# Mutating a minibinder against the methyltransferase UbiE

The target is ubiquinone/menaquinone biosynthesis C-methyltransferase UbiE from Pseudomonadota.

Target sequence: MLDLACGDGHLLALLANRQQPALRLIGVDMSQAELDVARSMLPDHVLLLKERAQALSTATGSIDFVLSHLALMLMDDLEQVLIEIRRVLRDDGKLAVIVGRGFLLGEVGTLYLDAFRAIAQQDALAHLPMGDPRTRTREGWIELLSADFTCVEFEDMDVEWHPQFDELWASLNDTYDVDRLTSAAQARLKGRFKTSIEHLKLEDGSIPTGWGLRLIRGSAS

Starting binder, 93 residues: SRERRRRRRRAIFRRALEGGMMNWLYRELRKYVPPEEAEALRRFIREYAREHGVDTPRGFFALLFVLFESLREARRRAGGRRVTVDELERIAR

Structure prediction before any mutation:
Amino acid sequence: MLDLACGDGHLLALLANRQQPALRLIGVDMSQAELDVARSMLPDHVLLLKERAQALSTATGSIDFVLSHLALMLMDDLEQVLIEIRRVLRDDGKLAVIVGRGFLLGEVGTLYLDAFRAIAQQDALAHLPMGDPRTRTREGWIELLSADFTCVEFEDMDVEWHPQFDELWASLNDTYDVDRLTSAAQARLKGRFKTSIEHLKLEDGSIPTGWGLRLIRGSAS
Amino acid sequence: SRERRRRRRRAIFRRALEGGMMNWLYRELRKYVPPEEAEALRRFIREYAREHGVDTPRGFFALLFVLFESLREARRRAGGRRVTVDELERIAR
């Protein structure tokens, strides 16, 4: 199995603990810092490679399953990534991924996006990488996958989440979009967002929101 | 400093996970498990998350991915009946 953009290795750790002795596990990520964390969490037999998803060293037809979580919707040149995924998969090999459909569900998400856009314009952040726009719809995913995959299936989930504000903000600080801002811009975003959602708080001070997730499965053809 | 900030964020997220997000996961999985196994399901989910040290959003979504893929396989084997907690656990572990 290949975990593409494996990050700090949470998915690989879950798979390694399944006690399947014939299971060969490979993790690929571009970040050495993430791979260093993953190495500390994983058994020695899990292979970790610092590579771009657009150019894998993994041999053609050598992989039964490609897995990825919360990565493909953010990648540059997603068509080349999908070419590499198809190349490393054996015929009838499986792709199974989880991607974002929406971050911060409901009005909280709308207010966050409004605050983020205002801050991005004020700091003259001309462009933030958006990923491939086809990943925003089922139809776009079908278009992306149609060249090399069949039996494409979708399962959408709305994860409910009612955090306190500090928990909500801590999760946003872990996102690529916020990490790209200057410290001053992060502070302005935090303040603007906190004020804008004050009227949405429940009696216990928690904020009703969630994540929209999409599971995507396909067979290499 | 970055590492200390990262540790603090993970501690905050773990508290949120234990306080609310695990209840959502329980409610979703409970749909497929016999009602009399509700407490066993709740214990399994908490234990499984604790064993894997889930303390970030990416870690929680990896847990969801594995549990729902395990549920899909368990349901396939069950042929339409509700899946027991033991059947789900055997596939997930």

Binder helix 4 lies across target strands bearing Leu67, Ile98, Met157 and Leu213, with target Glu153 and Arg217 at one edge. Helices 1 and 2 reach the target around Trp161, Glu167 and Asp174, while helix 3 meets target Leu14 and Asn17.

All structures and effects on binding here are computed predictions, not measurements. Each candidate carries mutations in the binder and is compared with the parent, the best design up to that point.

## 1. Position 6

The p.Arg6Lys candidate ranks level with the parent, which is retained. Neither side chain at this helix 1 position makes a lasting target contact, and the positive charge is conserved.

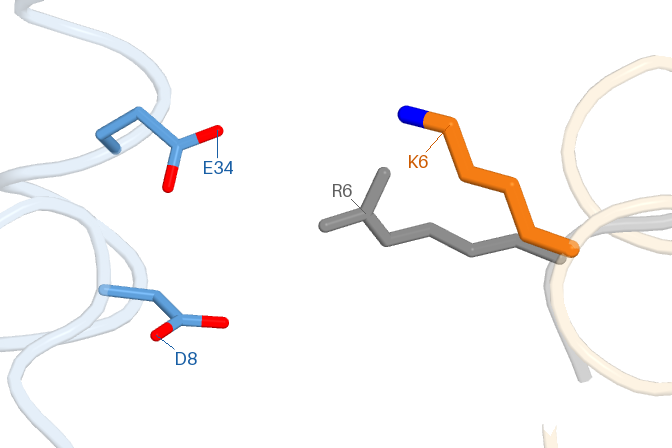
The p.Arg6Lys site with target Asp8 and Glu34, showing the old side chain in gray, the new one in orange and target residues in blue. These views use one predicted model apiece and draw its polar contacts as dashes; some don't hold up in repeat predictions, and the text doesn't count them.

## 2. Position 72

With p.Arg72Tyr, the design is predicted to bind better and becomes the parent. In helix 4, arginine forms a salt bridge with target Glu153 but also sits against the positive target Arg217. Tyrosine hydrogen-bonds to Glu153 and still touches Arg217, so the gain plausibly comes from keeping both partners without the repulsion. Binder Arg15 also gains a salt bridge with target Glu167.

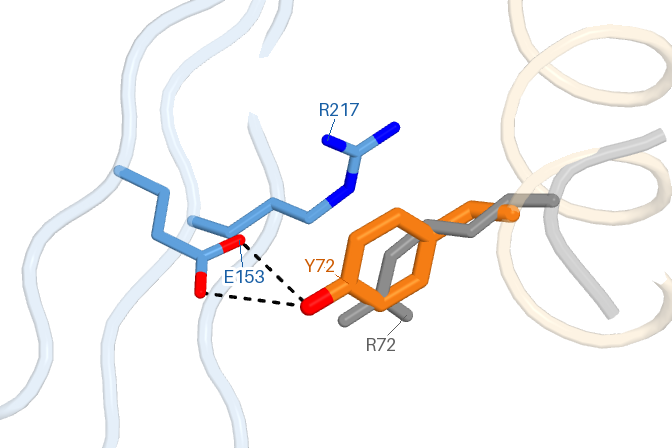
The p.Arg72Tyr site with target Glu153 and Arg217.

## 3. Position 92

Introducing p.Ala92Ile leaves the ranking essentially unchanged, and the parent stays. This helix 5 residue hydrogen-bonds to target Arg18 through its backbone, as isoleucine also does.

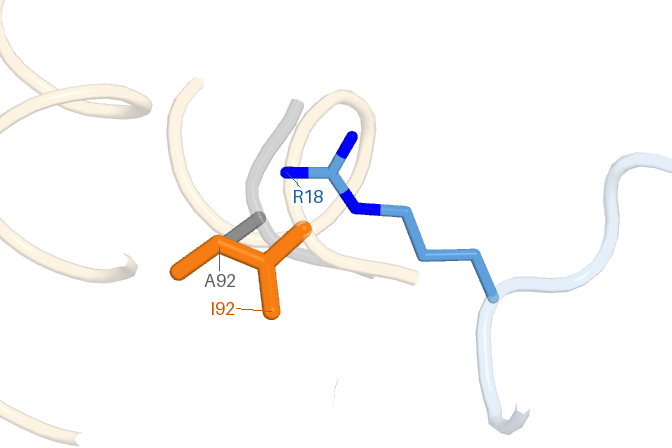
The p.Ala92Ile site with target Arg18.

## 4. Positions 21, 68 and 72

The combination p.Met21His + p.Phe68Lys + p.Tyr72Asp ranks about the same and is not kept. In helix 2, His21 preserves methionine's contact with target Trp161 and hydrogen-bonds to target Trp211. In helix 4, Lys68 still touches target Met157 and adds a salt bridge with target Glu155. Asp72 trades the bond to target Glu153 for a salt bridge with target Arg217, but lies near the negative Glu155. Gains and losses may cancel.

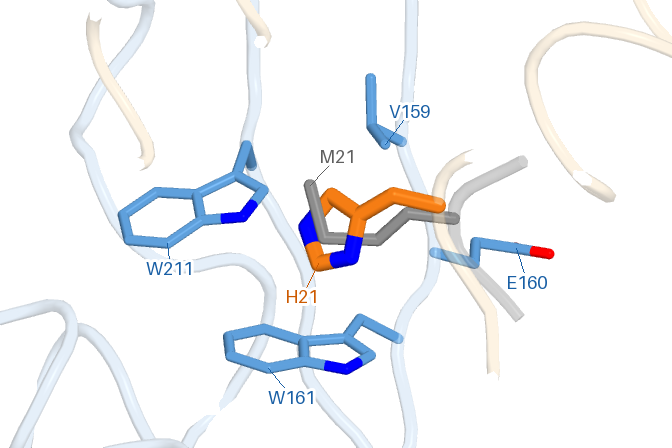
The p.Met21His site with target Val159, Glu160, Trp161 and Trp211.

## 5. Position 16

For p.Ala16Tyr, predicted binding is similar, so the parent stands. Alanine in helix 1 touches target Trp161, whereas tyrosine rests against target Glu167. The larger ring appears merely to exchange one contact for another.

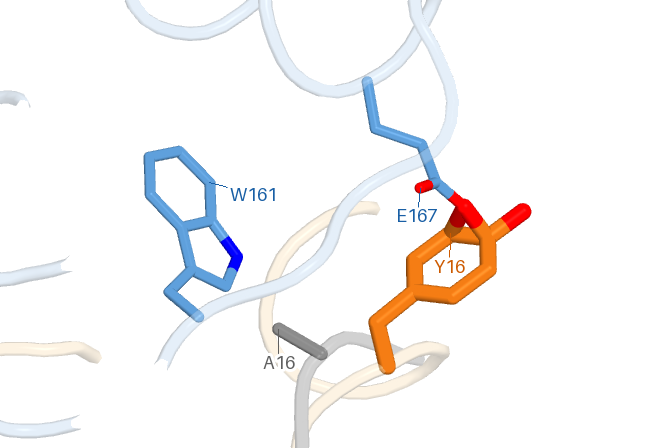
The p.Ala16Tyr site with target Trp161 and Glu167.

## 6. Position 92

The p.Ala92Gln candidate ranks worse and is dropped. Glutamine only grazes target Arg18, losing the backbone hydrogen bond that alanine and isoleucine both make. Binder Arg58 also loses its bond to the backbone of target Ala5. Size alone is an unlikely cause, since isoleucine is tolerated.

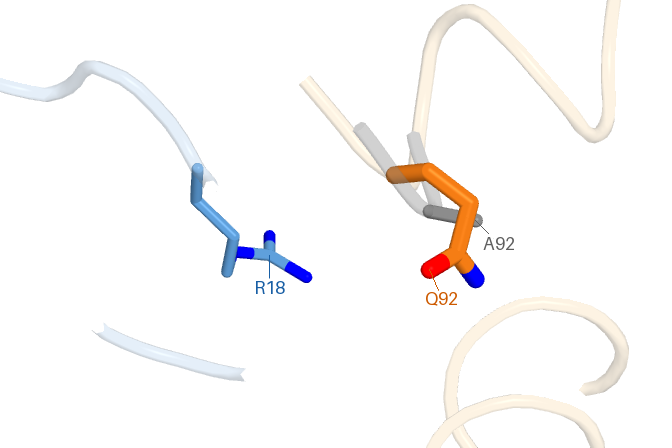
The p.Ala92Gln site with target Arg18.

## 7. Positions 5, 58 and 59

Together, p.Arg5Lys + p.Arg58Val + p.Gly59Leu rank far worse and are discarded. The binder can no longer be placed reliably on the target. In the parent, Arg5 of helix 1 and Gly59 of helix 4 only brush target Asp174 and His10, respectively, while Arg58 hydrogen-bonds to the backbone of target Ala5. Valine's side chain cannot make that bond, but this candidate does not separate the three effects.

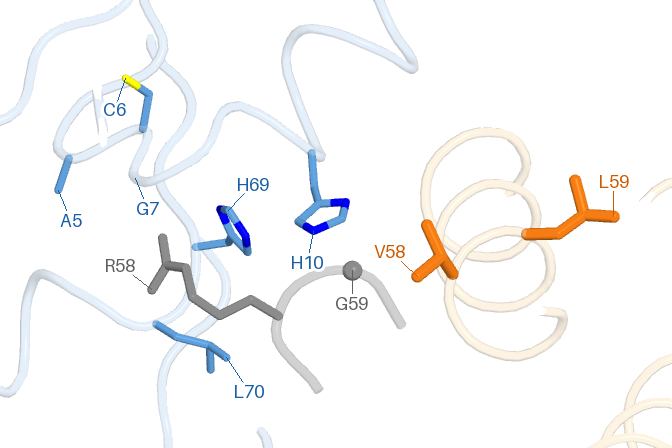
The p.Arg58Val and p.Gly59Leu sites, overlaid on the parent's pose, with target Ala5, Gly7, His10, His69 and Leu70.

## 8. Positions 52, 69 and 91

The p.His52Leu + p.Glu69Asp + p.Ile91Tyr candidate is predicted to bind far worse and is set aside. Leu52 in helix 3 keeps contact with target Leu14 but loses histidine's hydrogen bond to target Asn17. The shorter Asp69 in helix 4 retains the salt bridge with target Arg217 but no longer lies against it. Tyr91 in helix 5 preserves a backbone bond to target Arg18. No single mutation can be blamed.

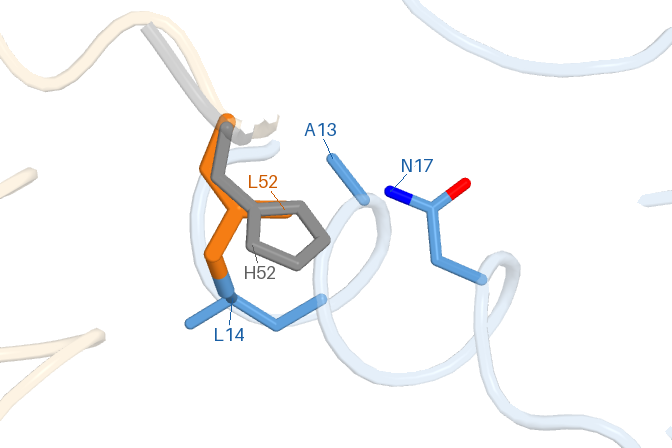
The p.His52Leu site with target Ala13, Leu14 and Asn17.

## 9. Position 9

Making p.Arg9Lys has little effect on the ranking, and the parent is unchanged. Both residues reach from helix 1 to form a salt bridge with target Asp174, suggesting that either long, positive side chain serves.

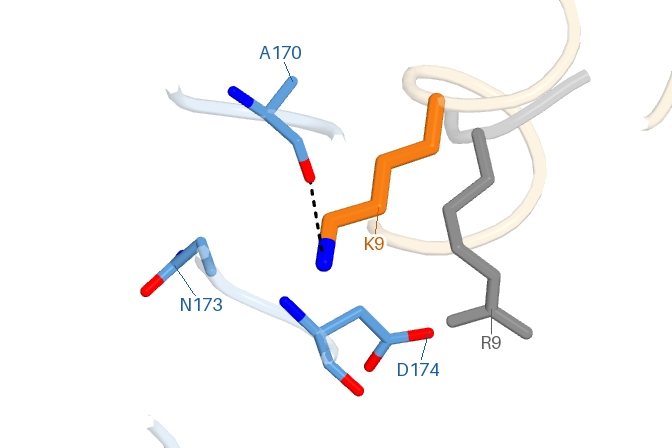
The p.Arg9Lys site with target Ala170, Asn173 and Asp174.

## 10. Position 59

The p.Gly59Glu candidate ranks better and becomes the parent. Glutamate rests against target His10, which glycine hardly reaches, and may also steady helix 4, since glycine favors helices poorly. Elsewhere, binder Phe13 gains contact with target Trp211 and binder Tyr32 hydrogen-bonds to target Glu155, although binder His52 loses its hold on target Leu14 and Asn17.

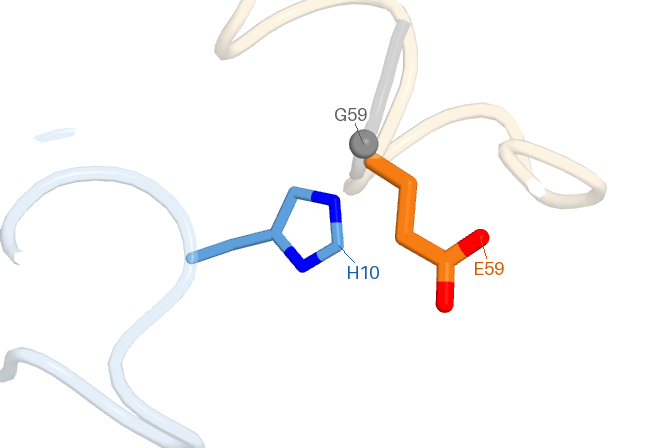
The p.Gly59Glu site with target His10.

## 11. Positions 12, 58 and 72

With p.Ile12Tyr + p.Arg58Glu + p.Tyr72Gln, the design ranks far worse and is dropped. No dependable binding pose emerges. In the parent, Ile12 of helix 1 touches target Glu167, Arg58 lies against target His69 and Leu70, and Tyr72 bonds to target Glu153. Reversing the charge at 58 is one possible cause among the three.

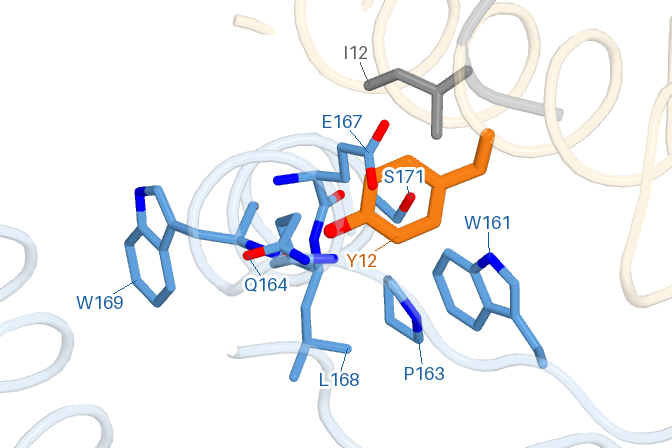
The p.Ile12Tyr site, overlaid on the parent's pose, with target residues including Trp161, Glu167 and Leu168.

## 12. Position 13

Predicted binding is worse for p.Phe13Val, so phenylalanine stays. Its ring reaches from helix 1 to target Trp211, whereas valine makes no lasting contact. Binder Arg5, Arg8 and Ile12 also lose contacts, suggesting that the ring helps seat this helix.

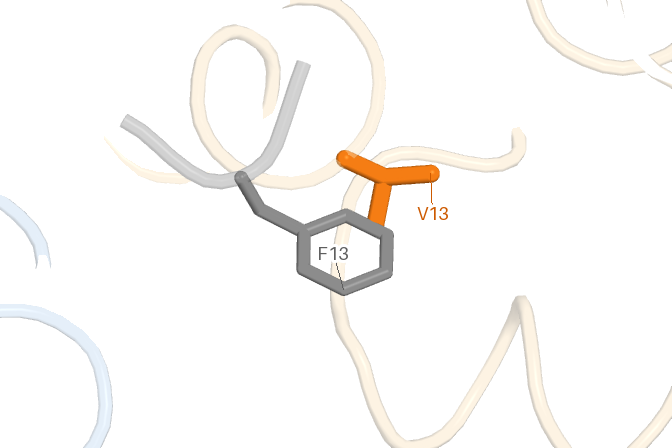
The p.Phe13Val site, with the parent overlaid on the new pose and no target residue near enough to draw.

## 13. Positions 8, 62 and 72

The set p.Arg8Trp + p.Ala62Ser + p.Tyr72His ranks far worse and is discarded. Trp8 in helix 1 keeps arginine's contact with target Ala170. In helix 4, Ser62 hydrogen-bonds to target His69, which alanine simply touches, and meets target Leu11. His72 retains the bond to target Glu153. Binder Phe13 loses target Trp211, but these modest changes do not explain so large a fall.

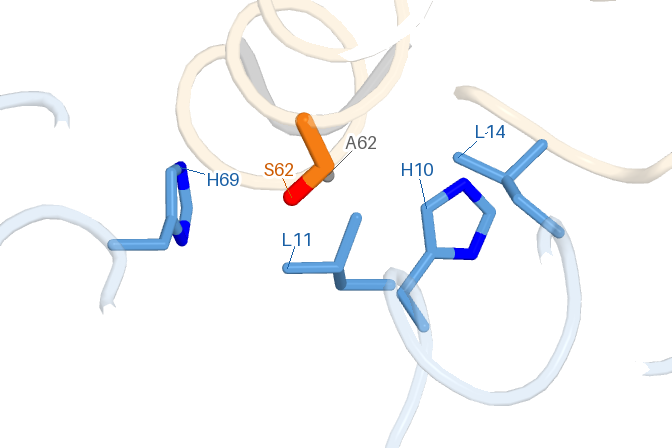
The p.Ala62Ser site with target His10, Leu11, Leu14 and His69.

## 14. Position 62

On its own, p.Ala62His is predicted to bind worse and is not adopted. Histidine adds contacts with target His10 and Leu11 and a hydrogen bond to target His69. However, binder Phe65, one turn away, loses target Leu11 and Val97. A polar group here may disturb neighboring hydrophobic packing by more than its new bond repays.

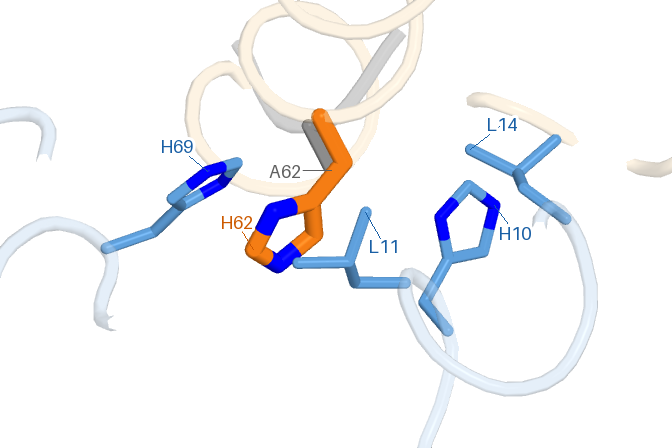
The p.Ala62His site with target His10, Leu11, Leu14 and His69.

## 15. Position 68

The p.Phe68Ala candidate ranks on a par with the parent, which remains. Phenylalanine lies against target Met157, while alanine only skims target Leu215 and Arg217. The ring appears dispensable, consistent with the neutral result for the combination containing Lys68.

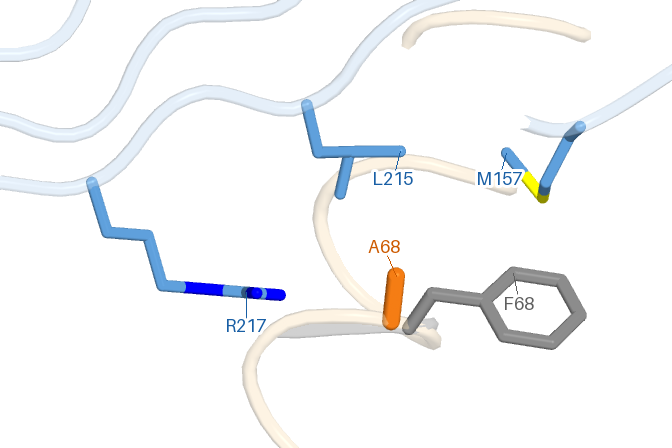
The p.Phe68Ala site with target Met157, Leu215 and Arg217.

## 16. Position 61

With p.Phe61Tyr, the ranking is far worse, and phenylalanine is retained. The variant has no reliable placement. In the parent, this helix 4 ring sits among target Leu70, Val159, Trp211 and Leu213. That hydrophobic pocket probably lacks either room or a bonding partner for the added hydroxyl.

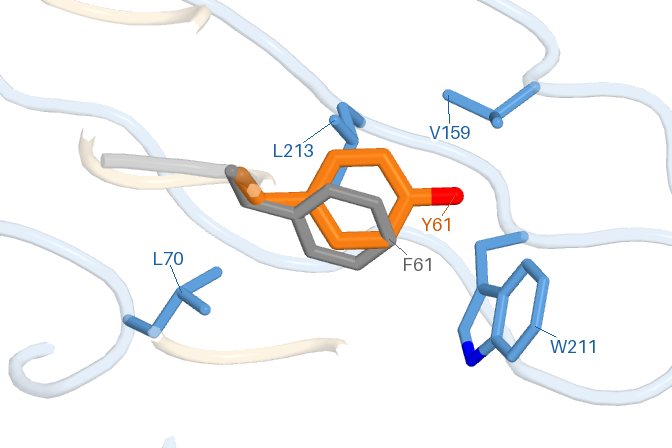
The p.Phe61Tyr site, overlaid on the parent's pose, with target Leu70, Val159, Trp211 and Leu213.

## 17. Position 58

The p.Arg58Ala candidate is predicted to bind far worse and is dropped. Removing the long side chain that lies against target His69 and Leu70 is enough to leave the pose unresolved. Losing arginine could therefore also account for the combinations containing Val58 and Glu58, though whether reach or charge matters more is unclear.

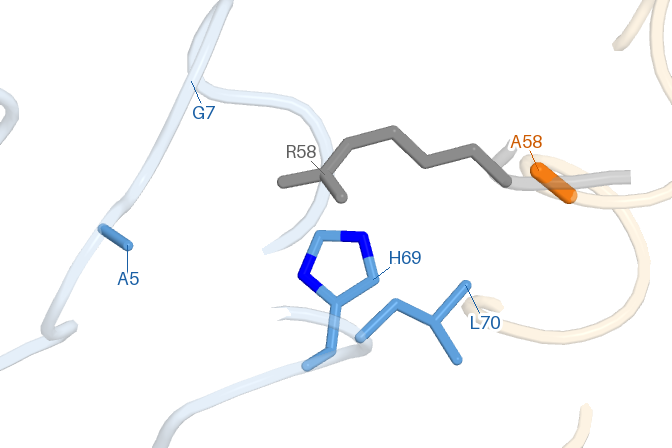
The p.Arg58Ala site, overlaid on the parent's pose, with target Ala5, Gly7, His69 and Leu70.

## 18. Positions 21, 38 and 64

The combination p.Met21Leu + p.Ala38Ser + p.Leu64Ile ranks better and is carried forward. Leu21 keeps methionine's contacts with target Trp161 and Trp211. Position 38 in helix 3 has no lasting target contact before or after. In helix 4, Ile64 settles against target Met157, whereas leucine only grazes target Val159 and Leu213. Binder His52 also regains target Leu14 and Asn17. Better hydrophobic fit is plausible, but no mutation can be credited individually.

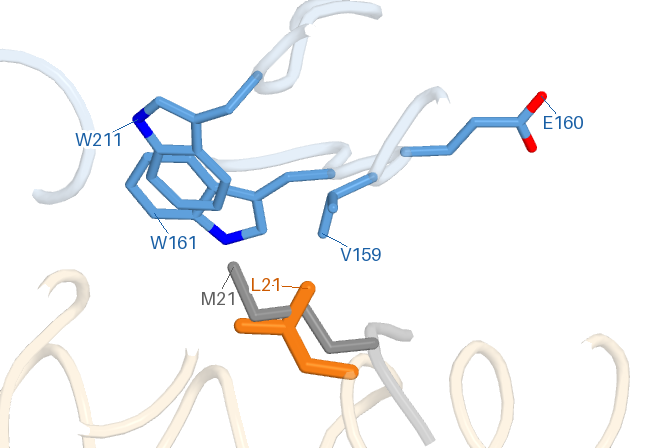
The p.Met21Leu site with target Val159, Glu160, Trp161 and Trp211.

## The resulting design

The best design carries p.Met21Leu + p.Ala38Ser + p.Gly59Glu + p.Leu64Ile + p.Arg72Tyr. It ranks far better than the starting binder, and its interface is predicted with confidence.

Final sequence: SRERRRRRRRAIFRRALEGGLMNWLYRELRKYVPPEESEALRRFIREYAREHGVDTPREFFALIFVLFESLYEARRRAGGRRVTVDELERIAR

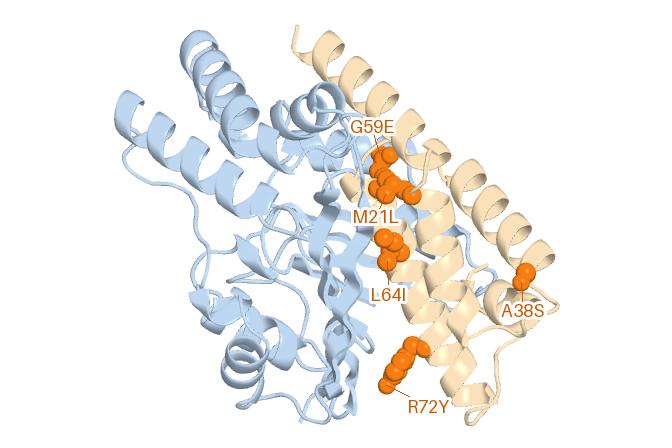
The final complex, with the target pale blue, the binder pale orange and side chains that differ from the start as orange spheres.

## What the predictions favor against UbiE

Binder helix 4 carries the interface. The predictions favor arginine at 58 beside target His69, phenylalanine at 61 in the pocket around target Trp211 and Leu213, and a small, nonpolar alanine at 62. Binder Phe65 covers target Leu11, Leu67 and Ile98, although it is never mutated.

Around this core, they favor glutamate over glycine at binder position 59 against target His10, and tyrosine at 72 between the oppositely charged target Glu153 and Arg217. Phenylalanine outperforms valine at 13, and Leu21 and Ile64 belong to a favorable combination. Either arginine or lysine at 9 pairs with target Asp174, while positions 6, 16 and 68 tolerate the changes tried.

The predictions argue against replacing binder Arg58, adding a hydroxyl at 61, placing histidine at 62 or glutamine at 92, and putting a positive charge at 72 next to target Arg217.